Side-chain replacements in an antibody Fv against a PqqD family protein

The target was a PqqD family protein from the Bacillus cereus group.

Target sequence (residues unprefixed): MIEKYQIASHLIMRENDAALFDSSTFQIMKFNPTGFNLLLYLQKKECSFDEYREFANAQGISEEDFSSFFKKCLNQGIILLSKE

Starting Fv (heavy chain H: and light chain L:, each numbered sequentially): VH: EVQLQESGPSLVKPSQTLSLTCSVTGDSKSGDRWSWIRKFPGNKLEYMGYISGAGITFYHPSLKSRISITRDTSKNQHYLQLSSVTTEDTATYYCANGYGEYWGEGTLVTVSA VL: DIVLTQSPATLSVTPGDSVSLSCRASQSVGFFLHWYQQKSHESPRLLIKYDDLLESGIPSRFSGSGSGTDFTLSINSVETEDFGMYFCQQTYQLPYTFGGGTKLEIK

This is the structural model for those sequences.
């Protein structure tokens, strides 16, 4: 049974300036366009790690850059295991 | 910060149901999974299963006919029931947050006649 | 089920030595591999998560490396409080599984 991941539900996507608003702390996190596009994809559908990696690779993101991005988001609580 | 504490009987007779409670304090992580893990004599660890904040459960296939994990959100407690126990179920039982980010103190349960 | 094989089963060292503990998975687990320490009469303690991320409060002498099927926990200059059991765990897929452990003991 493969695990799936989603964006933390208290984070609100702001497409206008590529940012996440944390509704629990009232803080704003800014992203570059590449990172924000990865988050937008995950916002629309929860993914397994492999599905998400394949999307990132199709966008031209290296395995190393994707792994670093994903681990950072897990560590910061931006990406979590799916709640369903 | 999360703190977990197991409670329940330390001795259970064969064929009975083992019942344990996990009491959780300091929780603020919505959607968290609450797990039961046991450690057998000889240092073998087994991930038994979880219940999620939404009430979704997973059970280890080898236990699926005997295990039940439930919760009482008003008490911030989770429960393990393991039916038809044998001496092979003797182990230290831990409740844990997520995959093992935080662990309770553990409680030794001995199954003996 | 994904089997994790830890080696060696026992590692006897003198404080100050640097050591490496191995965990090998029966199939790729990506970077979904975690390391725990368990001392006598204590609960397991998360040391390293997702292969190489040091858990808050864990000394920097601990580090993780590897990927896929081969993983290593390194301890640079072992201290007396480091003796005990070390377990790896995969969370790539359910059921989550643990390795059989490596006992780190004083020589």
């Amino acid at each position: 049974m493969i695990e799936k991941y989603q964006i933390a539900s208290h984070l609100i996507m702001r497409e206008n300036d590529a940012a996440l608003f944390d509704s629990s702390t009232f803080q704003i996190m800014k992203f570059n366009p590449t990172g924000f596009n990865l988050l937008l994809y995950l916002q629309k559908k929860e993914c397994s790690f492999d599905e998400y990696r394949e999307f990132a690779n199709a966008q031209g993101i290296s395995e190393e850059d994707f792994s670093s991005f994903f681990k950072k988001c897990l560590n910061q609580g931006i990406i979590l295991l799916s709640k369903e | 910060e999360v703190q977990l504490q197991e409670s329940g009987p330390s001795l259970v007779k064969p064929s009975q149901t083992l019942s344990l409670t996990c009491s959780v304090t300091g929780d603020s992580k919505s959607g968290d999974r609450w797990s039961w893990i046991r450690k057998f004599p000889g240092n073998k660890l087994e991930y038994m299963g979880y219940i999620s904040g939404a009430g979704i459960t997973f059970y280890h296939p080898s236990l699926k006919s005997r295990i039940s994990i439930t919760r009482d959100t008003s008490k911030n407690q989770h429960y393990l029931q393991l039916s038809s126990v044998t001496t092979e179920d003797t182990a230290t039982y831990y409740c844990a947050n997520g995959y093992g980010e935080y662990w309770g103190e553990g409680t030794l349960v001995t199954v003996s006649a | 089920d994904i089997v994790l094989t830890q080696s060696p089963a026992t590692l006897s060292v003198t404080p100050g030595d640097s050591v490496s503990l191995s965990c090998r998975a029966s199939q790729s687990v990506g970077f979904f591999l975690h390391w725990y320490q368990q001392k006598s009469h204590e609960s397991p303690r998360l040391l390293i998560k997702y292969d190489d991320l040091l858990e808050s409060g864990i000394p920097s002498r601990f580090s993780g490396s590897g990927s896929g099927t081969d993983f290593t926990l390194s301890i640079n200059s072992v201290e007396t409080e480091d003796f005990g059991m070390y377990f790896c765990q995969q969370t790539y897929q359910l059921p989550y599984t643990f390795g059989g452990g490596t006992k780190l003991e004083i020589k």

All structures here were computer models, and every binding outcome was predicted from them rather than measured.

The first mutant had leucine in place of L:Phe32, which rested against the target's Tyr5, Phe49 and Phe70. The predicted interaction was greatly strengthened, and this became the current lead. Leucine kept Tyr5 and Phe49 but left Phe70. Meanwhile L:Phe31 reached Leu74, and L:Tyr92 gained contact with Phe49 and a backbone hydrogen bond to Glu3. The smaller side chain probably let its neighbours settle closer.

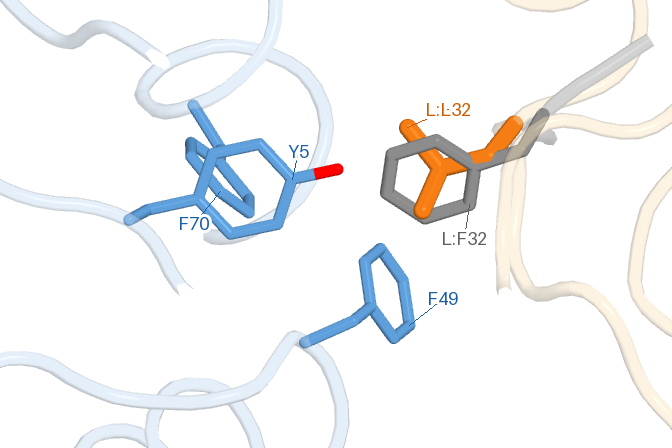
Leucine in place of L:Phe32 near Tyr5, Phe49 and Phe70, with the old side chain gray, the new one orange and target residues blue. The close-ups each come from a single predicted structure, whose polar contacts are dashed; a bond that most other predictions lack is treated as absent in the text.

Next came glutamine in place of H:Arg33, which formed a salt bridge with Glu3 and a hydrogen bond to the Ser82 backbone. Predicted binding worsened sharply. Glutamine only grazed Leu81, and L:Tyr92 lost Ile2 and its backbone bond to Glu3. A shorter, neutral side chain apparently could not substitute for the charge pairing.

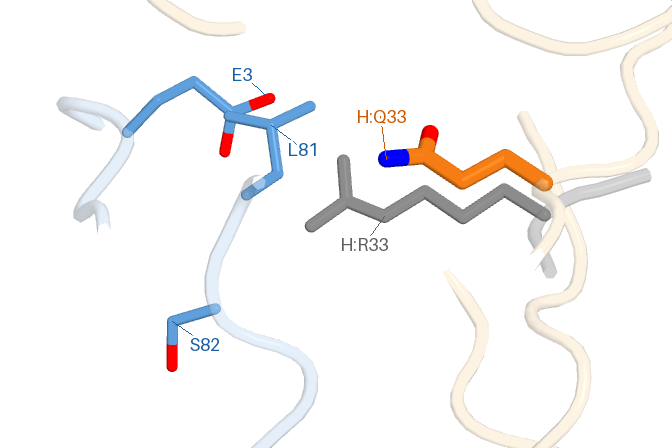
Glutamine in place of H:Arg33, with Glu3, Leu81 and Ser82.

One mutant combined asparagine in place of H:Gly31 with arginine in place of H:Ala54, neither of which had steady target contact. The pair was predicted to benefit binding, and both entered the current lead. Asparagine stayed clear of the target, while arginine brushed Lys83 and Glu84. Attraction to the acidic Glu84 may have helped, but neither replacement could be credited alone.

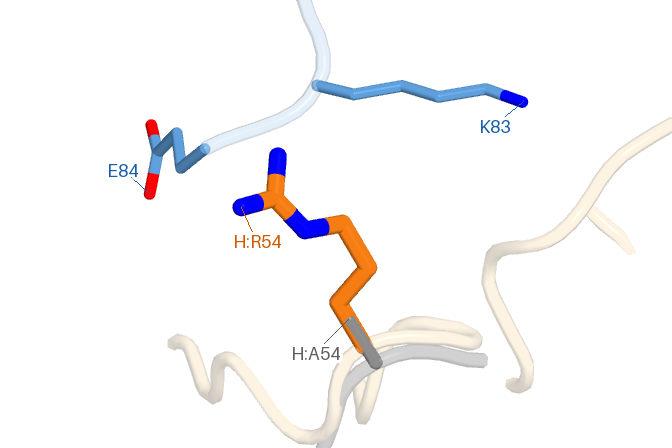
Arginine in place of H:Ala54, with Lys83 and Glu84.

Alanine was then tried in place of H:Gly53, which also lacked steady contact. The mutant was predicted to preserve affinity and was not adopted. The added methyl group found no partner on the target.

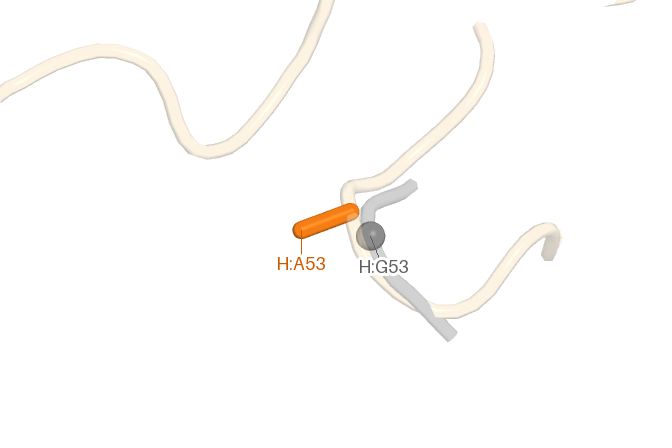
Alanine in place of H:Gly53, with no target residue close enough to draw.

Phenylalanine went in place of L:Gly30, which lay at the fringe of Phe49. The modelled interaction was greatly weakened. The ring met Phe49 and Arg53, and the heavy chain added contacts, but L:Phe31 lost Leu74 and L:Tyr92 lost Ile2 and its backbone bond to Glu3. The bulk probably displaced more valuable interactions.

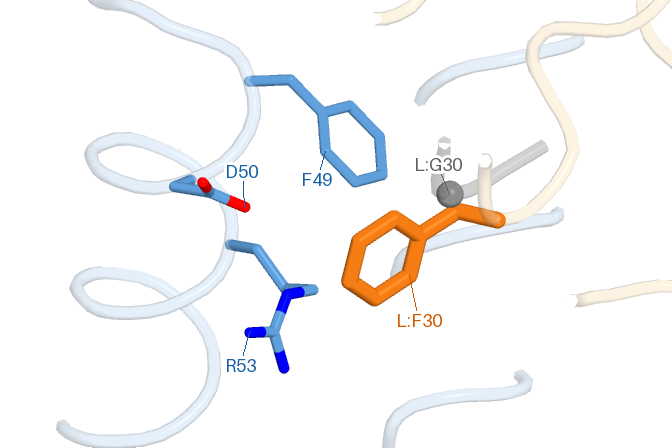
Phenylalanine in place of L:Gly30, with Phe49, Asp50 and Arg53.

Another mutant had tyrosine in place of L:Gln93, which leaned on Ile2. Predicted binding worsened. Tyrosine kept Ile2, touched Met1 and hydrogen-bonded to its backbone, yet the backbone bond between L:Tyr92 and Glu3 disappeared. The ring may have pushed the target's N-terminus out of alignment.

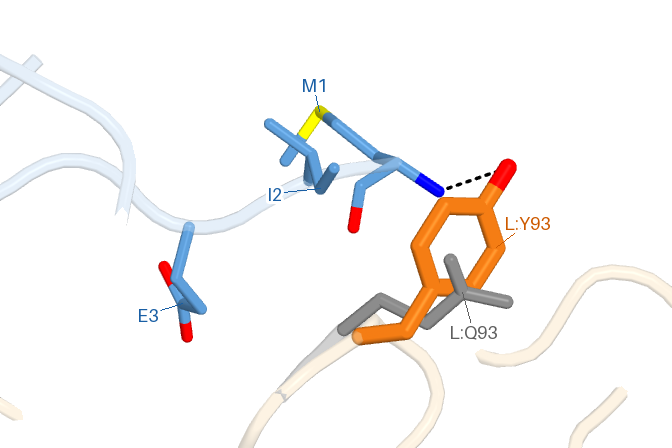
Tyrosine in place of L:Gln93, with Met1, Ile2 and Glu3.

Asparagine was put in place of L:Phe31, which nestled among Phe49, Ser67, Phe70, Lys71 and Leu74 on the target's helices. This was predicted to be very harmful to binding. The complex could not be modelled reliably, so new contacts were unknown. A small polar amide seemed ill suited to this largely hydrophobic patch.

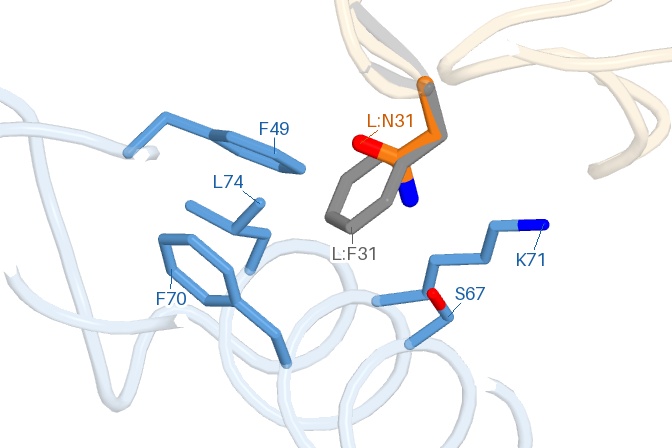
Asparagine in place of L:Phe31, laid onto the earlier design's pose, with Phe49, Ser67, Phe70, Lys71 and Leu74.

Glutamate in place of H:Arg33 was paired with asparagine in place of L:Tyr92. The arginine had bridged to Glu3 and touched Leu81; the tyrosine had contacted Ile2, Phe49 and Asp50, hydrogen-bonding to Asp50 and, backbone to backbone, to Glu3. The mutant was predicted to lower affinity steeply. No trustworthy binding arrangement emerged. Repulsion between glutamate and Glu3 was plausible, though the replacements' effects could not be separated.

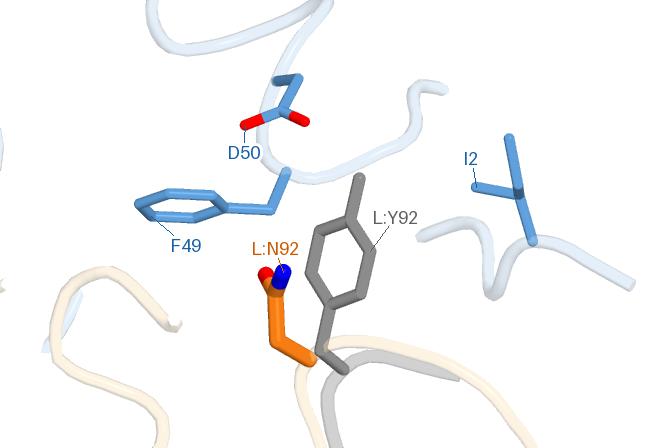
Asparagine in place of L:Tyr92, with Ile2, Phe49 and Asp50.

In the framework, threonine was tried in place of L:Lys49, which hydrogen-bonded to Asn75. The predicted interaction was preserved, and the current lead stood. Threonine made no lasting contact, and H:Arg33 left Leu81, suggesting that neither lost interaction contributed much.

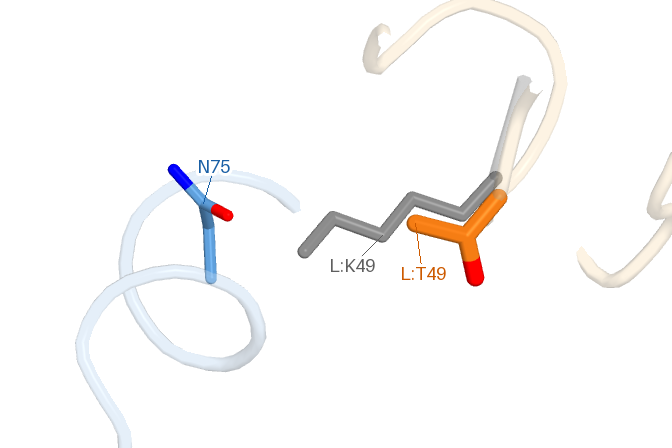
Threonine in place of L:Lys49, with Asn75.

Lysine followed in place of H:Arg54, which skimmed Lys83 and Glu84. Predicted binding held, and arginine stayed. Lysine had no steady contact, while H:Arg33 regained its bond to the Ser82 backbone. Arginine's particular shape seemed unnecessary, although positive charge might still have mattered.

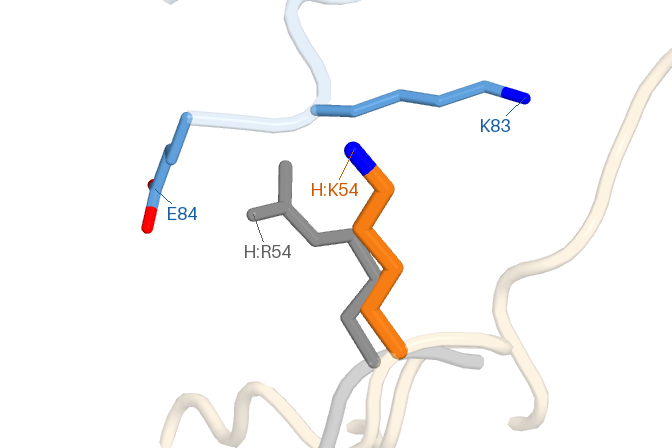
Lysine in place of H:Arg54, with Lys83 and Glu84.

Leucine was introduced in place of L:Tyr92, the neighbour of Ile2, Glu3, Phe49 and Asp50. It was predicted to benefit binding and joined the current lead. Leucine gave up Ile2 and Asp50 but kept Phe49 and the backbone bond to Glu3. H:Arg33 left Leu81 and added a salt bridge to Glu84, which H:Tyr50 now touched and hydrogen-bonded. The smaller residue perhaps allowed a shift that brought the target's C-terminus against the heavy chain.

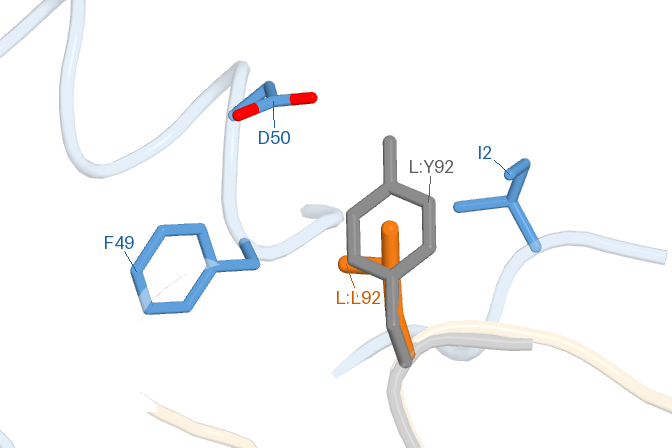
Leucine in place of L:Tyr92, with Ile2, Phe49 and Asp50.

Isoleucine was tried in place of L:Leu53, which rested on Asn75. The mutant was predicted to preserve affinity and was not kept. Isoleucine touched Lys71 as well as Asn75, but the two similarly hydrophobic isomers appeared interchangeable.

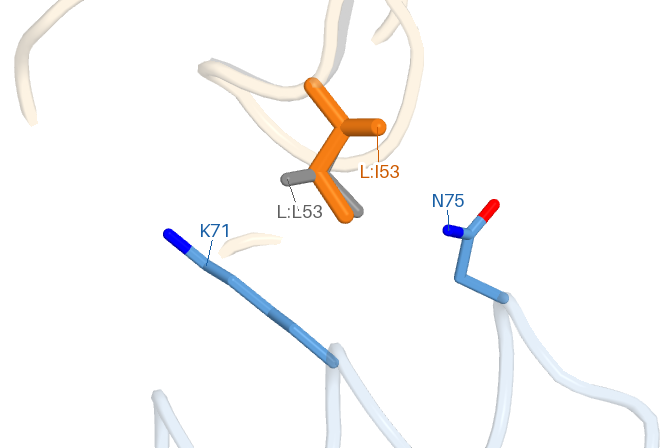
Isoleucine in place of L:Leu53, with Lys71 and Asn75.

The next mutant had leucine in place of L:Phe31, whose ring spanned Phe49, Ser67, Phe70, Lys71 and Leu74. The computed interaction was greatly weakened. Leucine kept those partners except Leu74; elsewhere L:Leu32 touched Tyr5 and H:Arg54 lost Glu84. Hydrophobicity alone seemed insufficient without the ring's reach and flat shape.

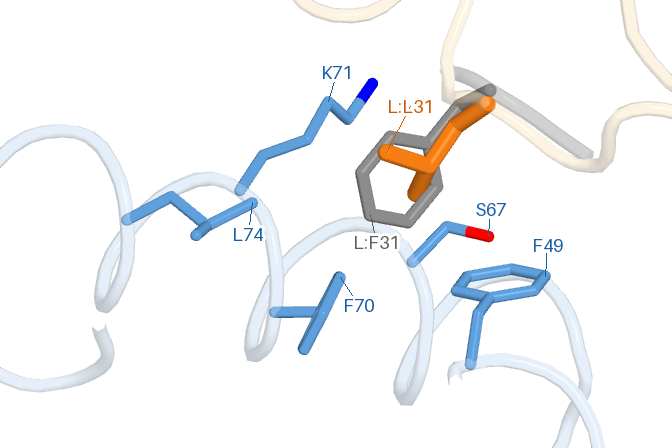
Leucine in place of L:Phe31, with Phe49, Ser67, Phe70, Lys71 and Leu74.

Tyrosine was also tried in place of L:Phe31, in the same helical patch. Predicted binding worsened markedly. Tyrosine likewise kept everything but Leu74, and both H:Arg33 and H:Tyr50 lost Glu84, although the arginine bonded to the Ser82 backbone. The added hydroxyl probably fitted poorly in a snug, nonpolar site.

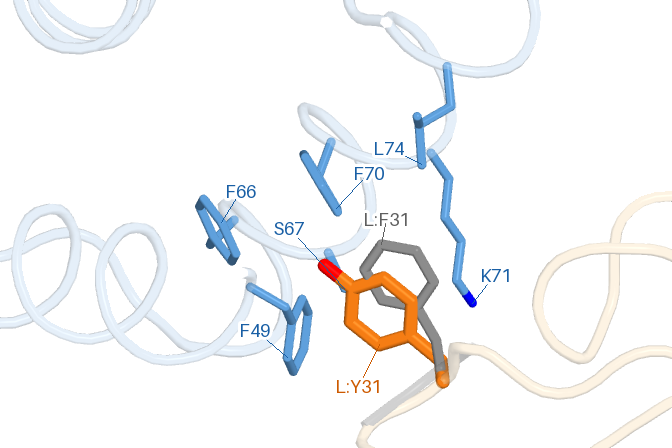
Tyrosine in place of L:Phe31, with Phe49, Phe66, Ser67, Phe70, Lys71 and Leu74.

Another mutant had serine in place of both H:Ile56, which touched Glu84, and L:Gln93, which touched Ile2. The pair was predicted to be inconsequential for binding and was not adopted. L:Ser93 still met Ile2, whereas H:Ser56 lost Glu84, and H:Tyr50 and H:Arg54 no longer pressed against it. Neither position seemed to need bulk, unless opposing effects cancelled.

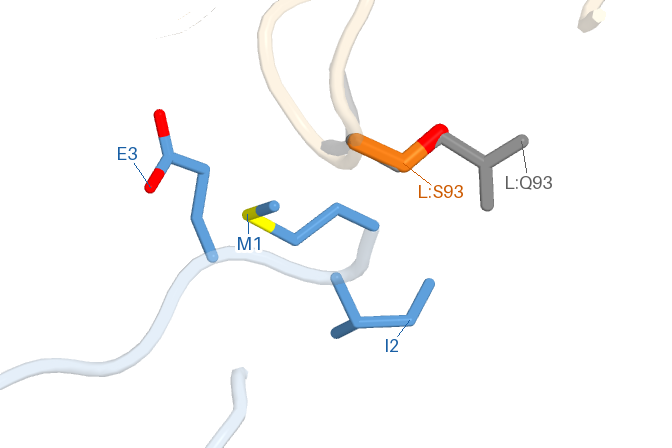
Serine in place of L:Gln93, with Met1, Ile2 and Glu3.

Asparagine in place of L:Phe31, the ring lying between Phe49 and Leu74, was revisited in the updated current lead. The mutant was predicted to lower affinity severely. The Fv adopted a different pose, with asparagine hydrogen-bonded to Tyr5, consistent with the ring having anchored the original arrangement.

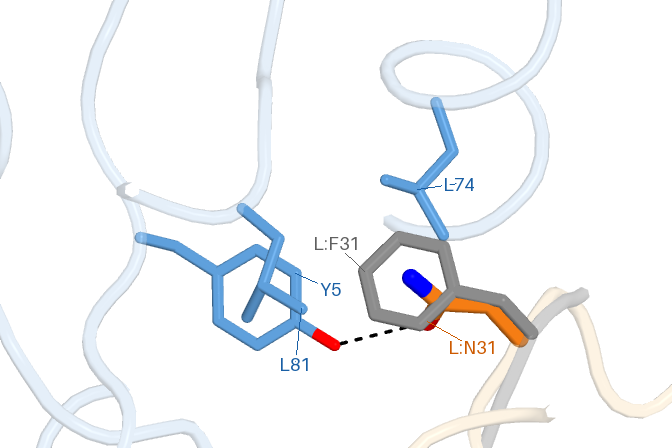
Asparagine in place of L:Phe31, with the old binder laid onto the new pose, near Tyr5, Leu74 and Leu81.

Glycine was put in place of L:Asp52, which formed a salt bridge with Lys71. The predicted interaction was weakened. Glycine made no steady contact, and H:Arg33 and H:Tyr50 lost Glu84. Removing the charge pair, and perhaps loosening the loop, may have unsettled the wider interface.

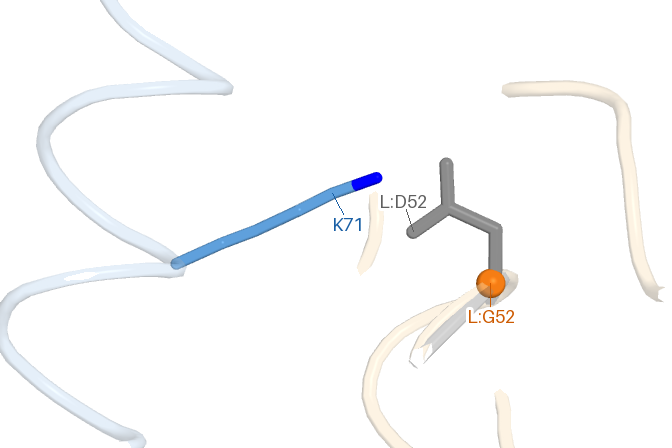
Glycine in place of L:Asp52, with Lys71.

The best design overall carried leucine in place of L:Phe32 and L:Tyr92, asparagine in place of H:Gly31 and arginine in place of H:Ala54. It was predicted to bind far better than the starting Fv, with a confidently modelled interface.

Its sequence was: VH: EVQLQESGPSLVKPSQTLSLTCSVTGDSKSNDRWSWIRKFPGNKLEYMGYISGRGITFYHPSLKSRISITRDTSKNQHYLQLSSVTTEDTATYYCANGYGEYWGEGTLVTVSA VL: DIVLTQSPATLSVTPGDSVSLSCRASQSVGFLLHWYQQKSHESPRLLIKYDDLLESGIPSRFSGSGSGTDFTLSINSVETEDFGMYFCQQTLQLPYTFGGGTKLEIK

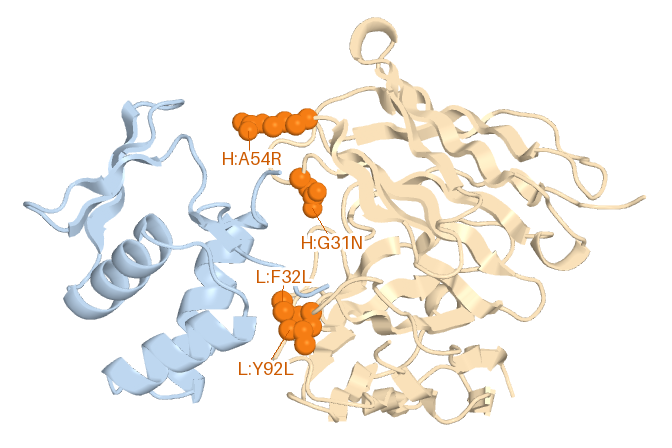
The whole final complex, with the target pale blue, the binder pale orange and side chains that differ from the start as orange spheres.

For this target, the predictions favored phenylalanine at L:31, filling the helical patch from Phe49 to Leu74, with leucines rather than aromatic rings beside Phe49 at L:32 and L:92. They favored complementary charges: arginine at H:33 for Glu3 and Glu84, and aspartate at L:52 for Lys71. Supporting contacts, never varied directly, came from H:Tyr50 at Glu84, L:Tyr50 at Leu74, L:Asp51 at Lys71, L:Leu94 at Met1 and Glu3, and L:Tyr96 at Glu3. Positions H:53, H:54, H:56, L:49 and L:53 tolerated the modest changes tried.

The predictions argued against smaller or more polar residues at L:31, removing the charge at H:33 or L:52, and large rings at L:30 or L:93. New local contacts did not compensate when the backbone bond from L:92 to Glu3 was lost.